Student: I want to learn what makes a binder better against the ChsH2 C-terminal OB-fold domain-containing protein from an actinomycete. Here is the target.

Target sequence: MNPKTGSDPWIVEQHWDLTYTHTADPVTATFLRTLRDEGRVLGIRCPVCERVLAPPRPICDRDFCETEGWVDLAMTGTLELFTIMYLAIDGLPDPPYVLAYVKPDGADTAIGGFLEGVDLSSTESALAQLEIGAPVTIELREERQGRITDLYFRLAS

And here is the 70-residue minibinder we start from.

Starting binder sequence: GKMRIIIDDDFVTVVVGDVKVEYQRPKKNKNPTPEEQQQEIRRAVALAGLARYLKDGPEPGLKDPSFLLD

Structure prediction before any mutation:
Amino acid sequence: MNPKTGSDPWIVEQHWDLTYTHTADPVTATFLRTLRDEGRVLGIRCPVCERVLAPPRPICDRDFCETEGWVDLAMTGTLELFTIMYLAIDGLPDPPYVLAYVKPDGADTAIGGFLEGVDLSSTESALAQLEIGAPVTIELREERQGRITDLYFRLAS
Amino acid sequence: GKMRIIIDDDFVTVVVGDVKVEYQRPKKNKNPTPEEQQQEIRRAVALAGLARYLKDGPEPGLKDPSFLLD
């Protein structure tokens, strides 16, 4: 079977359920409250696969079991995925800015957030600094409100 | 929610309601396997969902989309 040799744009329609029925689940609520009040970043363990899930969630996505066992995570991690945002979205910073998923040391999954401190004067400058696997620090806002934006990331050194 | 994902040679664009996210592809692959296509879709959804979650948080009942990367 011969693969296609060129590419046209893919247009894919998707339907994803990214909402809760009512309020945030108690596991997420505990995570955000602990982050706000104590400046601690928590993960939670799956009793079946033993992965430490960050951010914590009530059901393991791999084993479909209830999670249990809170784990304090390090304030360091590694860059797993990023993007440079170029379009203005009401309620988010003026572009450009960087979104990232960072795997905290001690966790087996990644937390998403803003990655600050990148030289964004050009796309080339930004991409020269951003490398998958790069060390990252997890930083805390001075004023915290119980939202995931209470934390953010910086490239280490 | 319903989203449209447009993947071309250089960029991925995700449209969800009035939110539009566009980012540069980390690796251009002209002949992706079905598995590679699904991974690219999951990344796109995770990044678009992250933008929305950073804006609106758990209010009004939004999920953190990081599970999509599992």

How does it sit?

Tutor: In the model, its first strand runs along the target strand from W10 to W16. Binder residues G1, M3, I5 and I7 make backbone hydrogen bonds to target W16, Q14, V12 and W10, while R4 forms a salt bridge with E13. The third strand lies near target T83, M85 and L87. The long first helix crosses the middle, with A46, L47 and L50 against target Y101 and L54 near G113 and F114. The C-terminal segment covers target L18 and P55, and D70 pairs with R51 and R57, though acidic D61 is close by. Everything here is computed, not measured: a structure prediction model supplies the poses, and its interface score, not an assay, decides whether a variant counts as better or worse.

Student: Take D8Y/I41M/L50E. In the template, D8 packs on target P9, I41 on V12 and Q14, and L50 on Y101 and G112. Would this variant be a step backward for the binder?

Tutor: Yes, predicted binding worsens by a large margin, and the template stays as it is. The model no longer settles on a docked arrangement, so there are no new contacts to read. One plausible factor is L50E, which puts a charge where a greasy side chain met Y101, but the three mutations can't be separated.

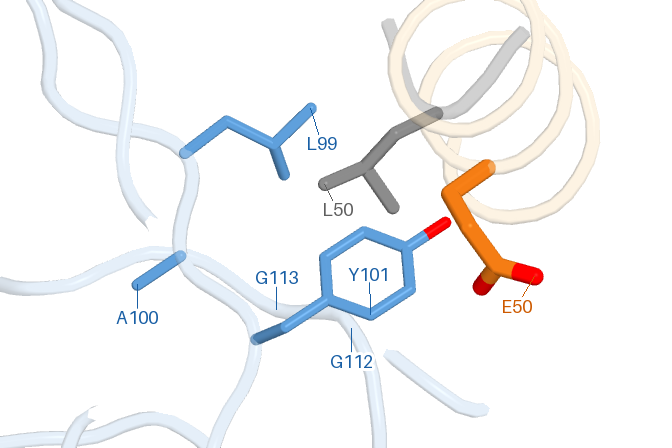
Close-up of L50E near target residues Y101 and G112, with the old side chain in gray, the new one in orange and the target in blue. Only one of the repeated predictions is pictured each time, with dashes for its possible hydrogen bonds; only those that persist from model to model count as bonds in the text.

Student: What's the predicted outcome of G49F/R52Q? G49 sits on the first helix and only grazes target L18, and R52 has no steady contact.

Tutor: An improvement, and a large one. This variant becomes the template. F49 now packs on target W16 and L18, while Q52, like R52, touches nothing steadily. The likely reason is that a bare glycine position gains an aromatic side chain beside hydrophobic neighbors. That fits the contacts, although R52Q came along and its share is unknown.

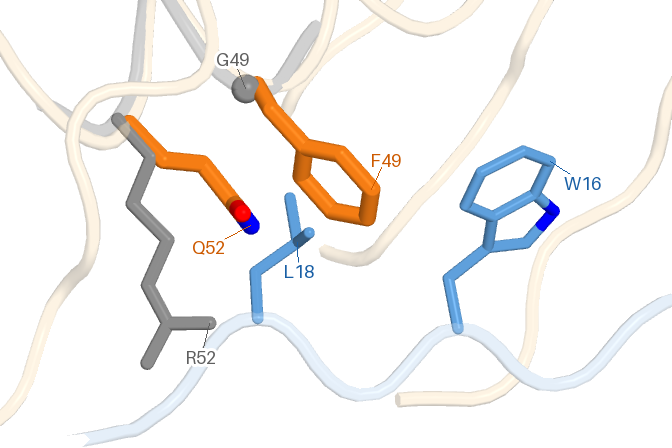
Close-up of G49F and R52Q, with target residues W16 and L18.

Student: Next, M3Y/L50E on the new template. M3 hydrogen-bonds through its backbone to target Q14 and packs on Q14 and W16, while L50 packs on Y101 and G112. Is this a worse binder than the template?

Tutor: Yes, it is predicted to bind far worse, so the template is unchanged. Y3 loses its steady contacts, and the neighboring bonds from G1 to W16 and from K2 and R4 to E13 go too. E50 still lies on Y101 and G112 and even hydrogen-bonds to Y101. The visible damage is therefore along the first strand, perhaps because tyrosine's bulk fits poorly there. A buried charge at 50 may also cost something that a contact list doesn't show.

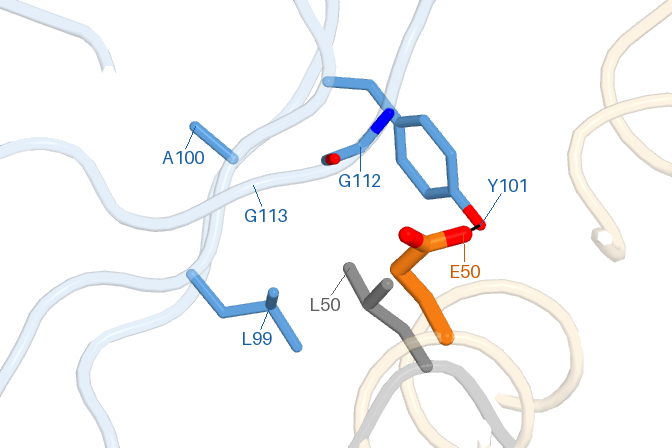
Close-up of L50E, with target residues Y101 and G112.

Student: What about L50H/Y53F/L62V? L50 is on Y101 and G112, Y53 packs on target I148, and L62 only brushes L18 and Y20. Relative to the template, is predicted binding raised or lowered?

Tutor: Lowered, most likely, and by a lot. The template stays. The pose is lost again, so the contacts can't assign blame. Histidine is more polar than leucine, which may suit the spot against Y101 and G112 less well.

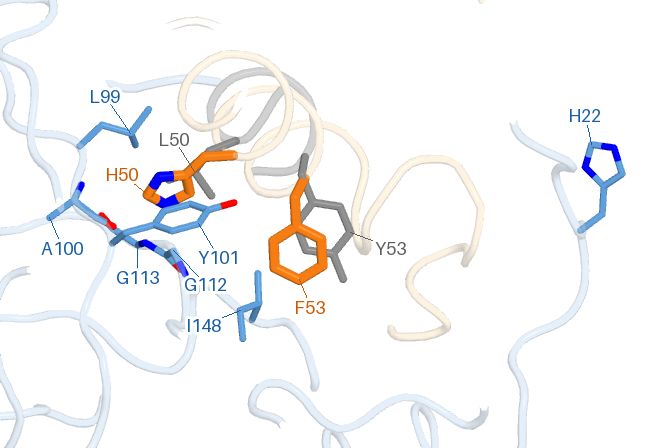
Close-up of L50H and Y53F, with target residues Y101, G112 and I148.

Student: Now D8E/R43E/V45I. D8 packs on P9, R43 on target L81, and V45 on W16. Does this variant bind less well than the template?

Tutor: Yes, much less well by prediction, and it is not carried forward. Yet E43 still packs on L81, and I45 covers both W16 and Q14. E8 only grazes P9, and the salt bridge from K2 to E13 disappears. Those changes look too small to explain so large a drop. R43E does reverse a charge, which could matter, but nothing here isolates it.

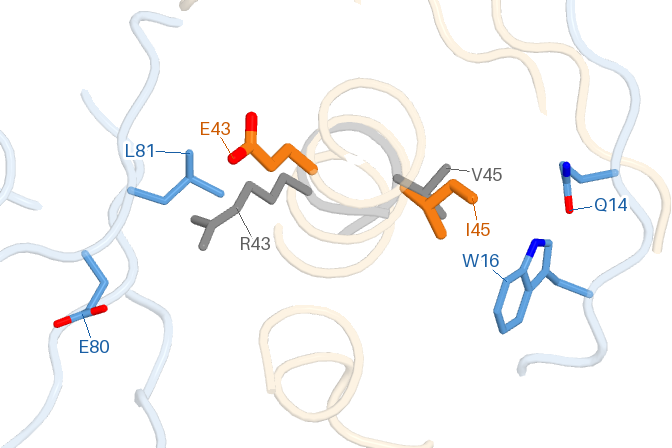
Close-up of V45I and R43E, with target residues Q14, W16 and L81.

Student: E59R/S66L, then. E59 sits in a loop without a steady contact, and S66, on the second helix, packs on target Y101. Would it be a step backward?

Tutor: Yes, predicted binding worsens, and the template holds. R59 merely skims Y20 and H22. L66 packs on P55 instead of Y101, F67 moves off L18, and D70 loses its salt bridge with R51. Losing that charge pairing is a reasonable suspect, though either mutation could have caused the shift.

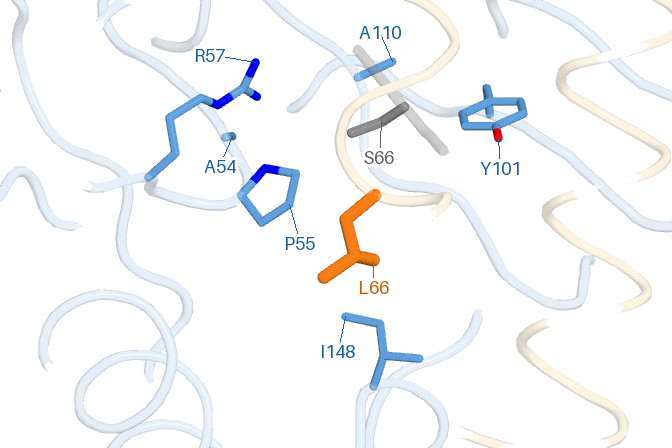
Close-up of S66L, with target residues P55, R57 and Y101.

Student: What's the predicted outcome of L54V/F67Q/L69G? L54 packs on target G113, F114 and T149, F67 on L18, and L69 on L81 and Y101.

Tutor: A large reduction, with no reliable pose left, so the template stands. All three mutations shrink a hydrophobic side chain or replace it with a polar one. Less greasy surface facing the target is the likely reason, but how the loss divides among them is unknown.

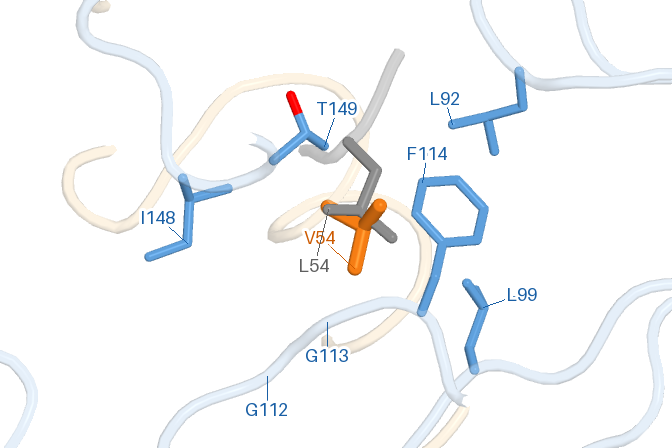
Close-up of L54V, with target residues G113, F114 and T149.

Student: And K2R/M3L/P65M? K2 forms a salt bridge with target E13, M3 bonds to Q14 and packs on Q14 and W16, and P65 is only loosely near L18 and Y101. Is it a worse binder than the template?

Tutor: Yes, it is predicted to bind worse, and it is set aside. L3 keeps the backbone bond and the packing on W16 but comes off Q14. M65 now packs on L18, while F67 leaves L18 and F49 leaves W16. R2 keeps the positive charge yet only skims E13, so a lost salt bridge may contribute.

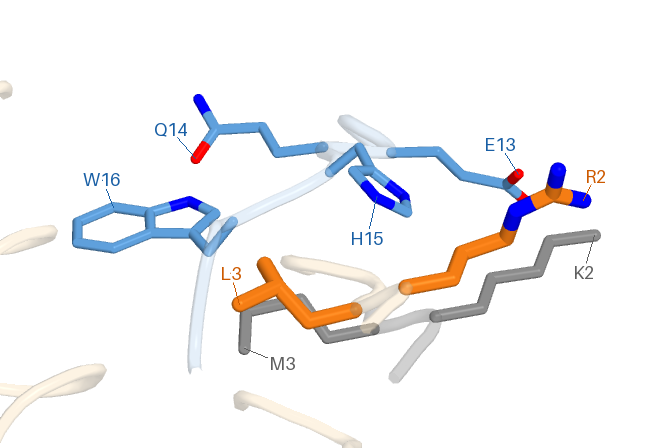
Close-up of M3L and K2R, with target residues E13, Q14 and W16.

Student: Consider D9Y/R43E. D9 packs on target G6 and hydrogen-bonds to the backbone of S7, and R43 packs on L81. Would you expect binding to rise or fall?

Tutor: Fall, most likely, so the template is kept. Y9 just grazes G6, and the bond to S7 is gone, which is a fair partial explanation. E43 again stays on L81. This is the second variant with R43E to fall short, but each time it had company, so suspicion is all we have.

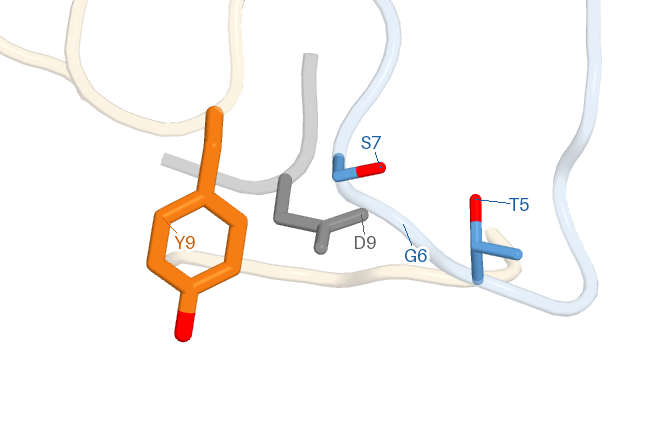
Close-up of D9Y, with target residues G6 and S7.

Student: How about A51F/D70L? A51 lightly touches M85, L92 and L99, and D70 has salt bridges with target R51 and R57, with D61 near. Does it bind less well than the template?

Tutor: Yes, far less well by prediction, and the pose dissolves. The template remains. Leucine can't pair with two arginines, so the lost charge at 70 is a likely contributor. The much bigger side chain at 51 may be another.

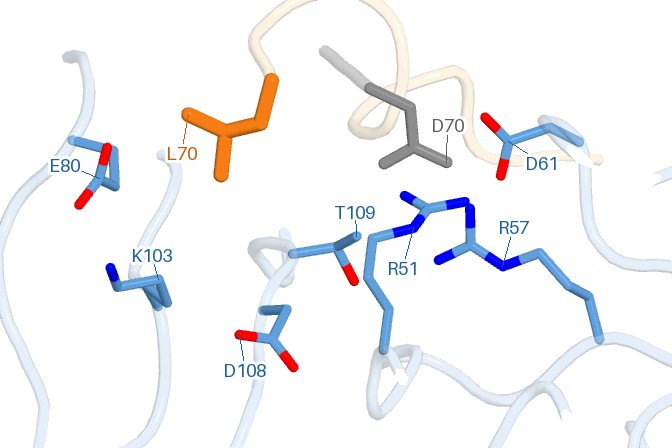
Close-up of D70L, with target residues R51, R57 and D61.

Student: A46W/F49M/E59N, please. A46 packs on target Y101 and its backbone bonds to the same residue, F49 packs on W16 and L18, and E59 has no steady contact. Is that a step backward?

Tutor: Yes, a big one in the prediction, again without a dependable pose, so nothing changes in the template. Tryptophan is far larger than alanine and may not fit where the helix backbone lies so close to Y101. Methionine also gives up the aromatic ring at 49. The variant can't tell us which matters more.

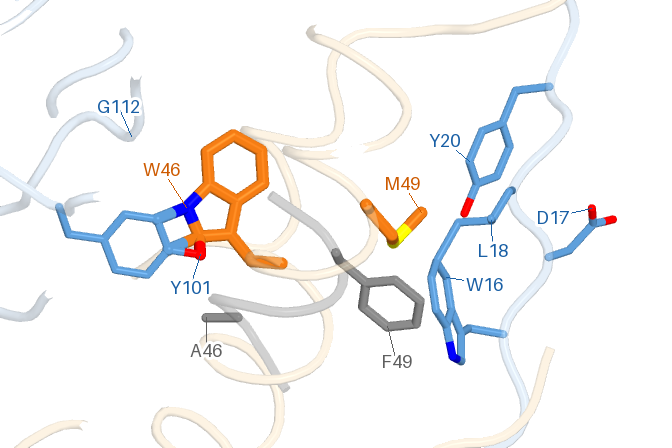
Close-up of A46W and F49M, with target residues W16, L18 and Y101.

Student: What's the predicted outcome of Q24L/Q37E/K63E? Q24 is loosely near L127, Q37 packs on W10, and K63 packs on Y20 and makes a backbone bond with target L18.

Tutor: A reduction, and the template stays. L24 has no steady contact, E37 only brushes W10, and E63 loses both of its interactions. F67 also comes off L18. The target has an acidic residue, D61, in this region, so a negative charge at 63 may be unwelcome.

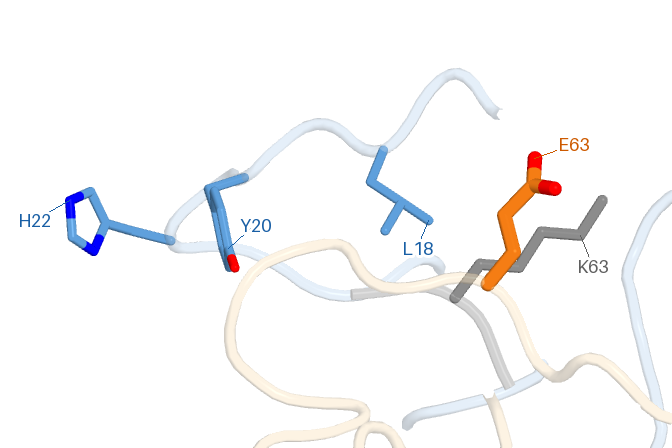
Close-up of K63E, with target residues L18 and Y20.

Student: Now Y23D/A46S. Y23, on the third strand, packs on target L81, and A46 has its packing and backbone bond with Y101. Is it a worse binder than the template?

Tutor: Yes, much worse as predicted, and it is dropped. S46 keeps both interactions with Y101. D23 leaves L81 and only grazes F82 and T83, and nearby strand contacts go as well. Swapping an aromatic ring for a small charged group beside leucine is the likelier problem, though the serine isn't cleared.

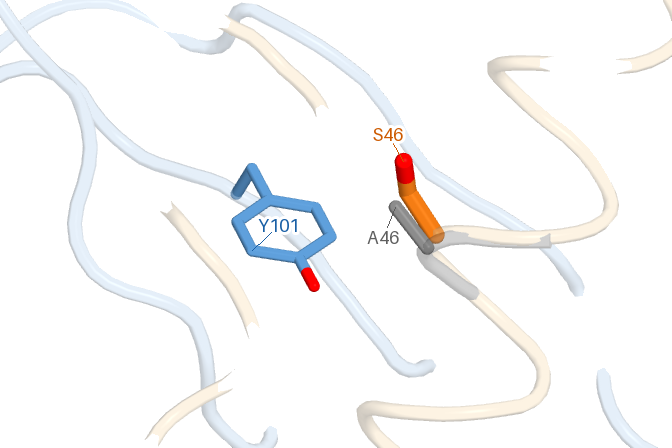
Close-up of A46S, with target residue Y101.

Student: L47I/K55R looks conservative. L47 packs on target L81, F82, T83 and Y101, and K55 packs on G91 and L92. Raise or lower?

Tutor: Lower, most likely, and by a large margin, so the template is untouched. R55 keeps its packing, and its backbone gains a bond to R147. I47 stays on L81 and T83 but leaves Y101 and F82 for M85. Isoleucine is as greasy as leucine, so its different shape may be what suits this spot less.

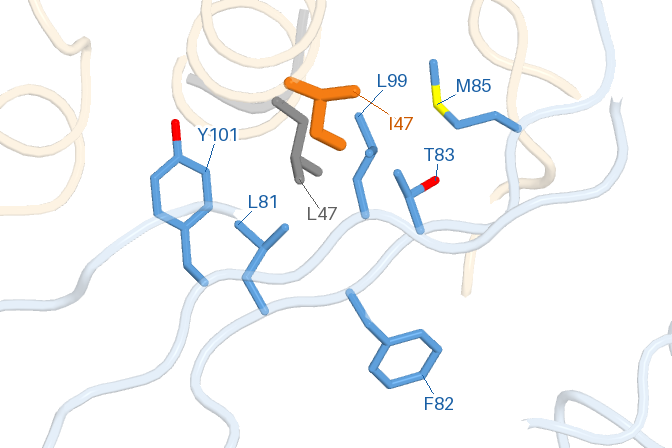
Close-up of L47I, with target residues L81, F82, T83, M85 and Y101.

Student: Does V19E/K20Y bind less well than the template? V19 packs on target I89 and K20 on L87, both from the third strand.

Tutor: Yes, far less well in the prediction, and it goes no further. Y20 still packs on L87, but E19 loses I89. A charged side chain is a poor partner for isoleucine, which probably explains part of the drop. The salt bridge from K2 to E13 also vanishes.

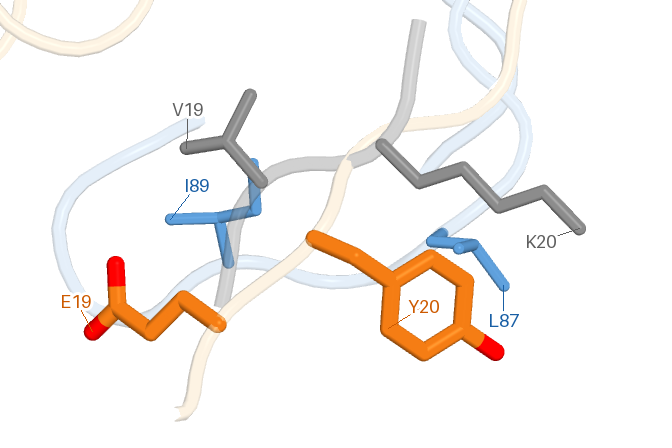
Close-up of K20Y and V19E, with target residues L87 and I89.

Student: Then V21F/L47F/P58N. V21 packs on T83 and M85, L47 on L81, F82, T83 and Y101, and P58 on target L32. Would it be a step backward?

Tutor: Yes, predicted binding worsens greatly, and the template is kept. On paper the contacts look rich. F47 keeps all its partners and adds L99, F21 packs on M85 and I89, and N58 hydrogen-bonds to T149. So the contact list doesn't explain the drop. Two bulky rings may crowd the interface, but that is only a guess.

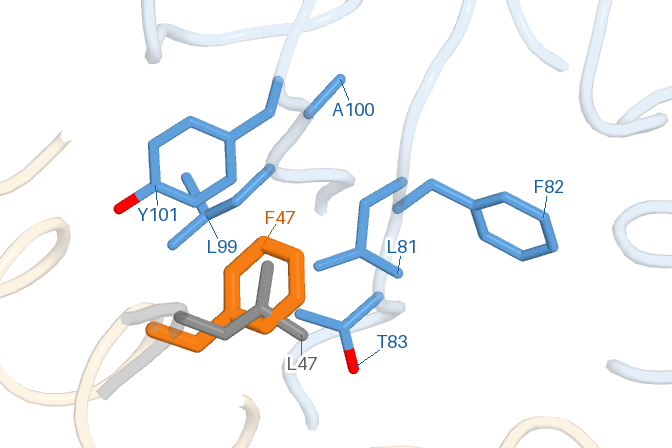
Close-up of L47F, with target residues L81, F82, T83, L99 and Y101.

Student: What's the predicted outcome of K2N/P60S/K63R? K2 has its salt bridge with E13, P60 touches nothing steadily, and K63 packs on Y20 and makes the backbone bond with L18.

Tutor: An improvement, a plain one, and this variant is the new template. N2 trades the salt bridge for a hydrogen bond to target H15, and S60 stays out of contact. R63 keeps the backbone bond and adds a salt bridge with D61. Elsewhere E59 now pairs with R147, and R43 bonds to the backbone of E80. Better charge matching is the likely reason, but credit belongs to the three mutations together.

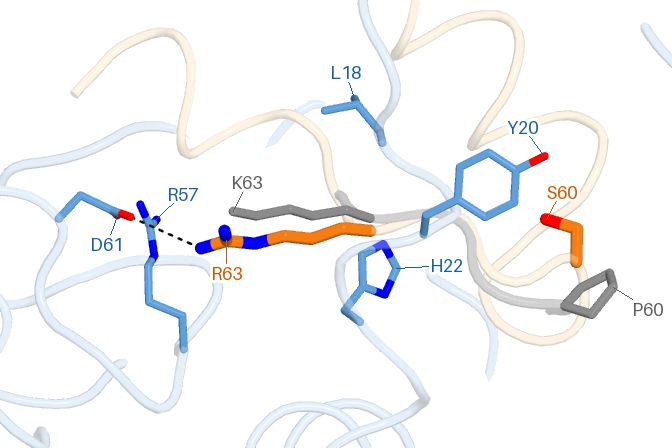
Close-up of K63R and P60S, with target residues L18, Y20 and D61.

Student: On that template, I5L/G61A. I5 makes a backbone bond with target V12 and packs on Q14, and G61 lightly touches L18 and T19. Is the result a worse binder?

Tutor: Yes, much worse by prediction, so the template survives. L5 keeps its bond and packing and even adds V12, while A61 has no steady contact. The losses are farther off: R43 to E80, E59 to R147, and L54 to T149. The contacts at position 5 don't explain the result.

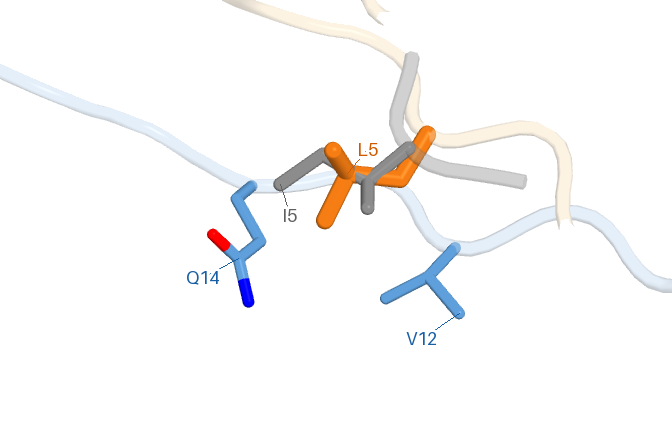
Close-up of I5L, with target residues V12 and Q14.

Student: So which design comes out on top?

Tutor: The template with G49F/R52Q and K2N/P60S/K63R, predicted to be far better than the start.

Best binder sequence: GNMRIIIDDDFVTVVVGDVKVEYQRPKKNKNPTPEEQQQEIRRAVALAFLAQYLKDGPESGLRDPSFLLD

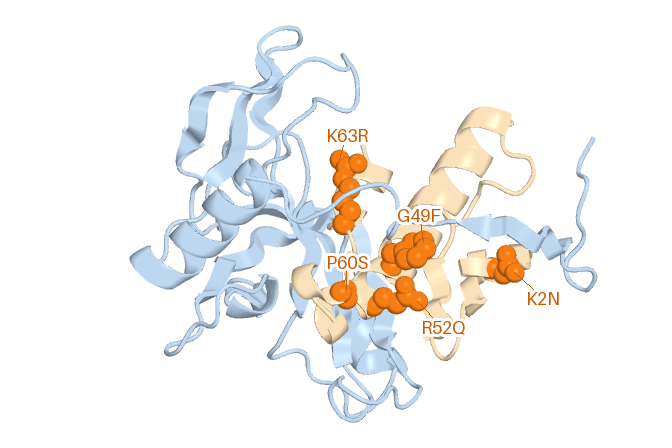
The whole complex, with the target in pale blue, the binder in pale orange and the side chains that differ from the start as orange spheres.

Student: What does this target want from a binder, then?

Tutor: The predictions favor a first strand that keeps its backbone bonds to W10, V12, Q14 and W16, with I5 and M3 left alone. Every variant that changed either one lost, though always alongside other mutations. On the helix, they favor hydrophobic side chains at 47, 50 and 54, facing L81, Y101 and G113. Leucine is the best seen at each, and glutamate or histidine at 50 appeared only in losing variants. Position 46 seems to want something small against Y101, and 49 an aromatic ring against W16 and L18.

On the third strand, V19 and Y23 serve I89 and L81, and acidic replacements there look risky. Around the edge, charge should match the target: a positive side chain at 63 for D61, and a negative one at 70 for R51. At 43, arginine is the safer choice over glutamate.

What to avoid is charge in the greasy center, extra bulk where the helix runs close, and trust in contact counts alone, since some variants kept or gained contacts and still fell. Most mutations were tested in groups, so these are leanings rather than rules, and whether any of these designs really binds remains unknown.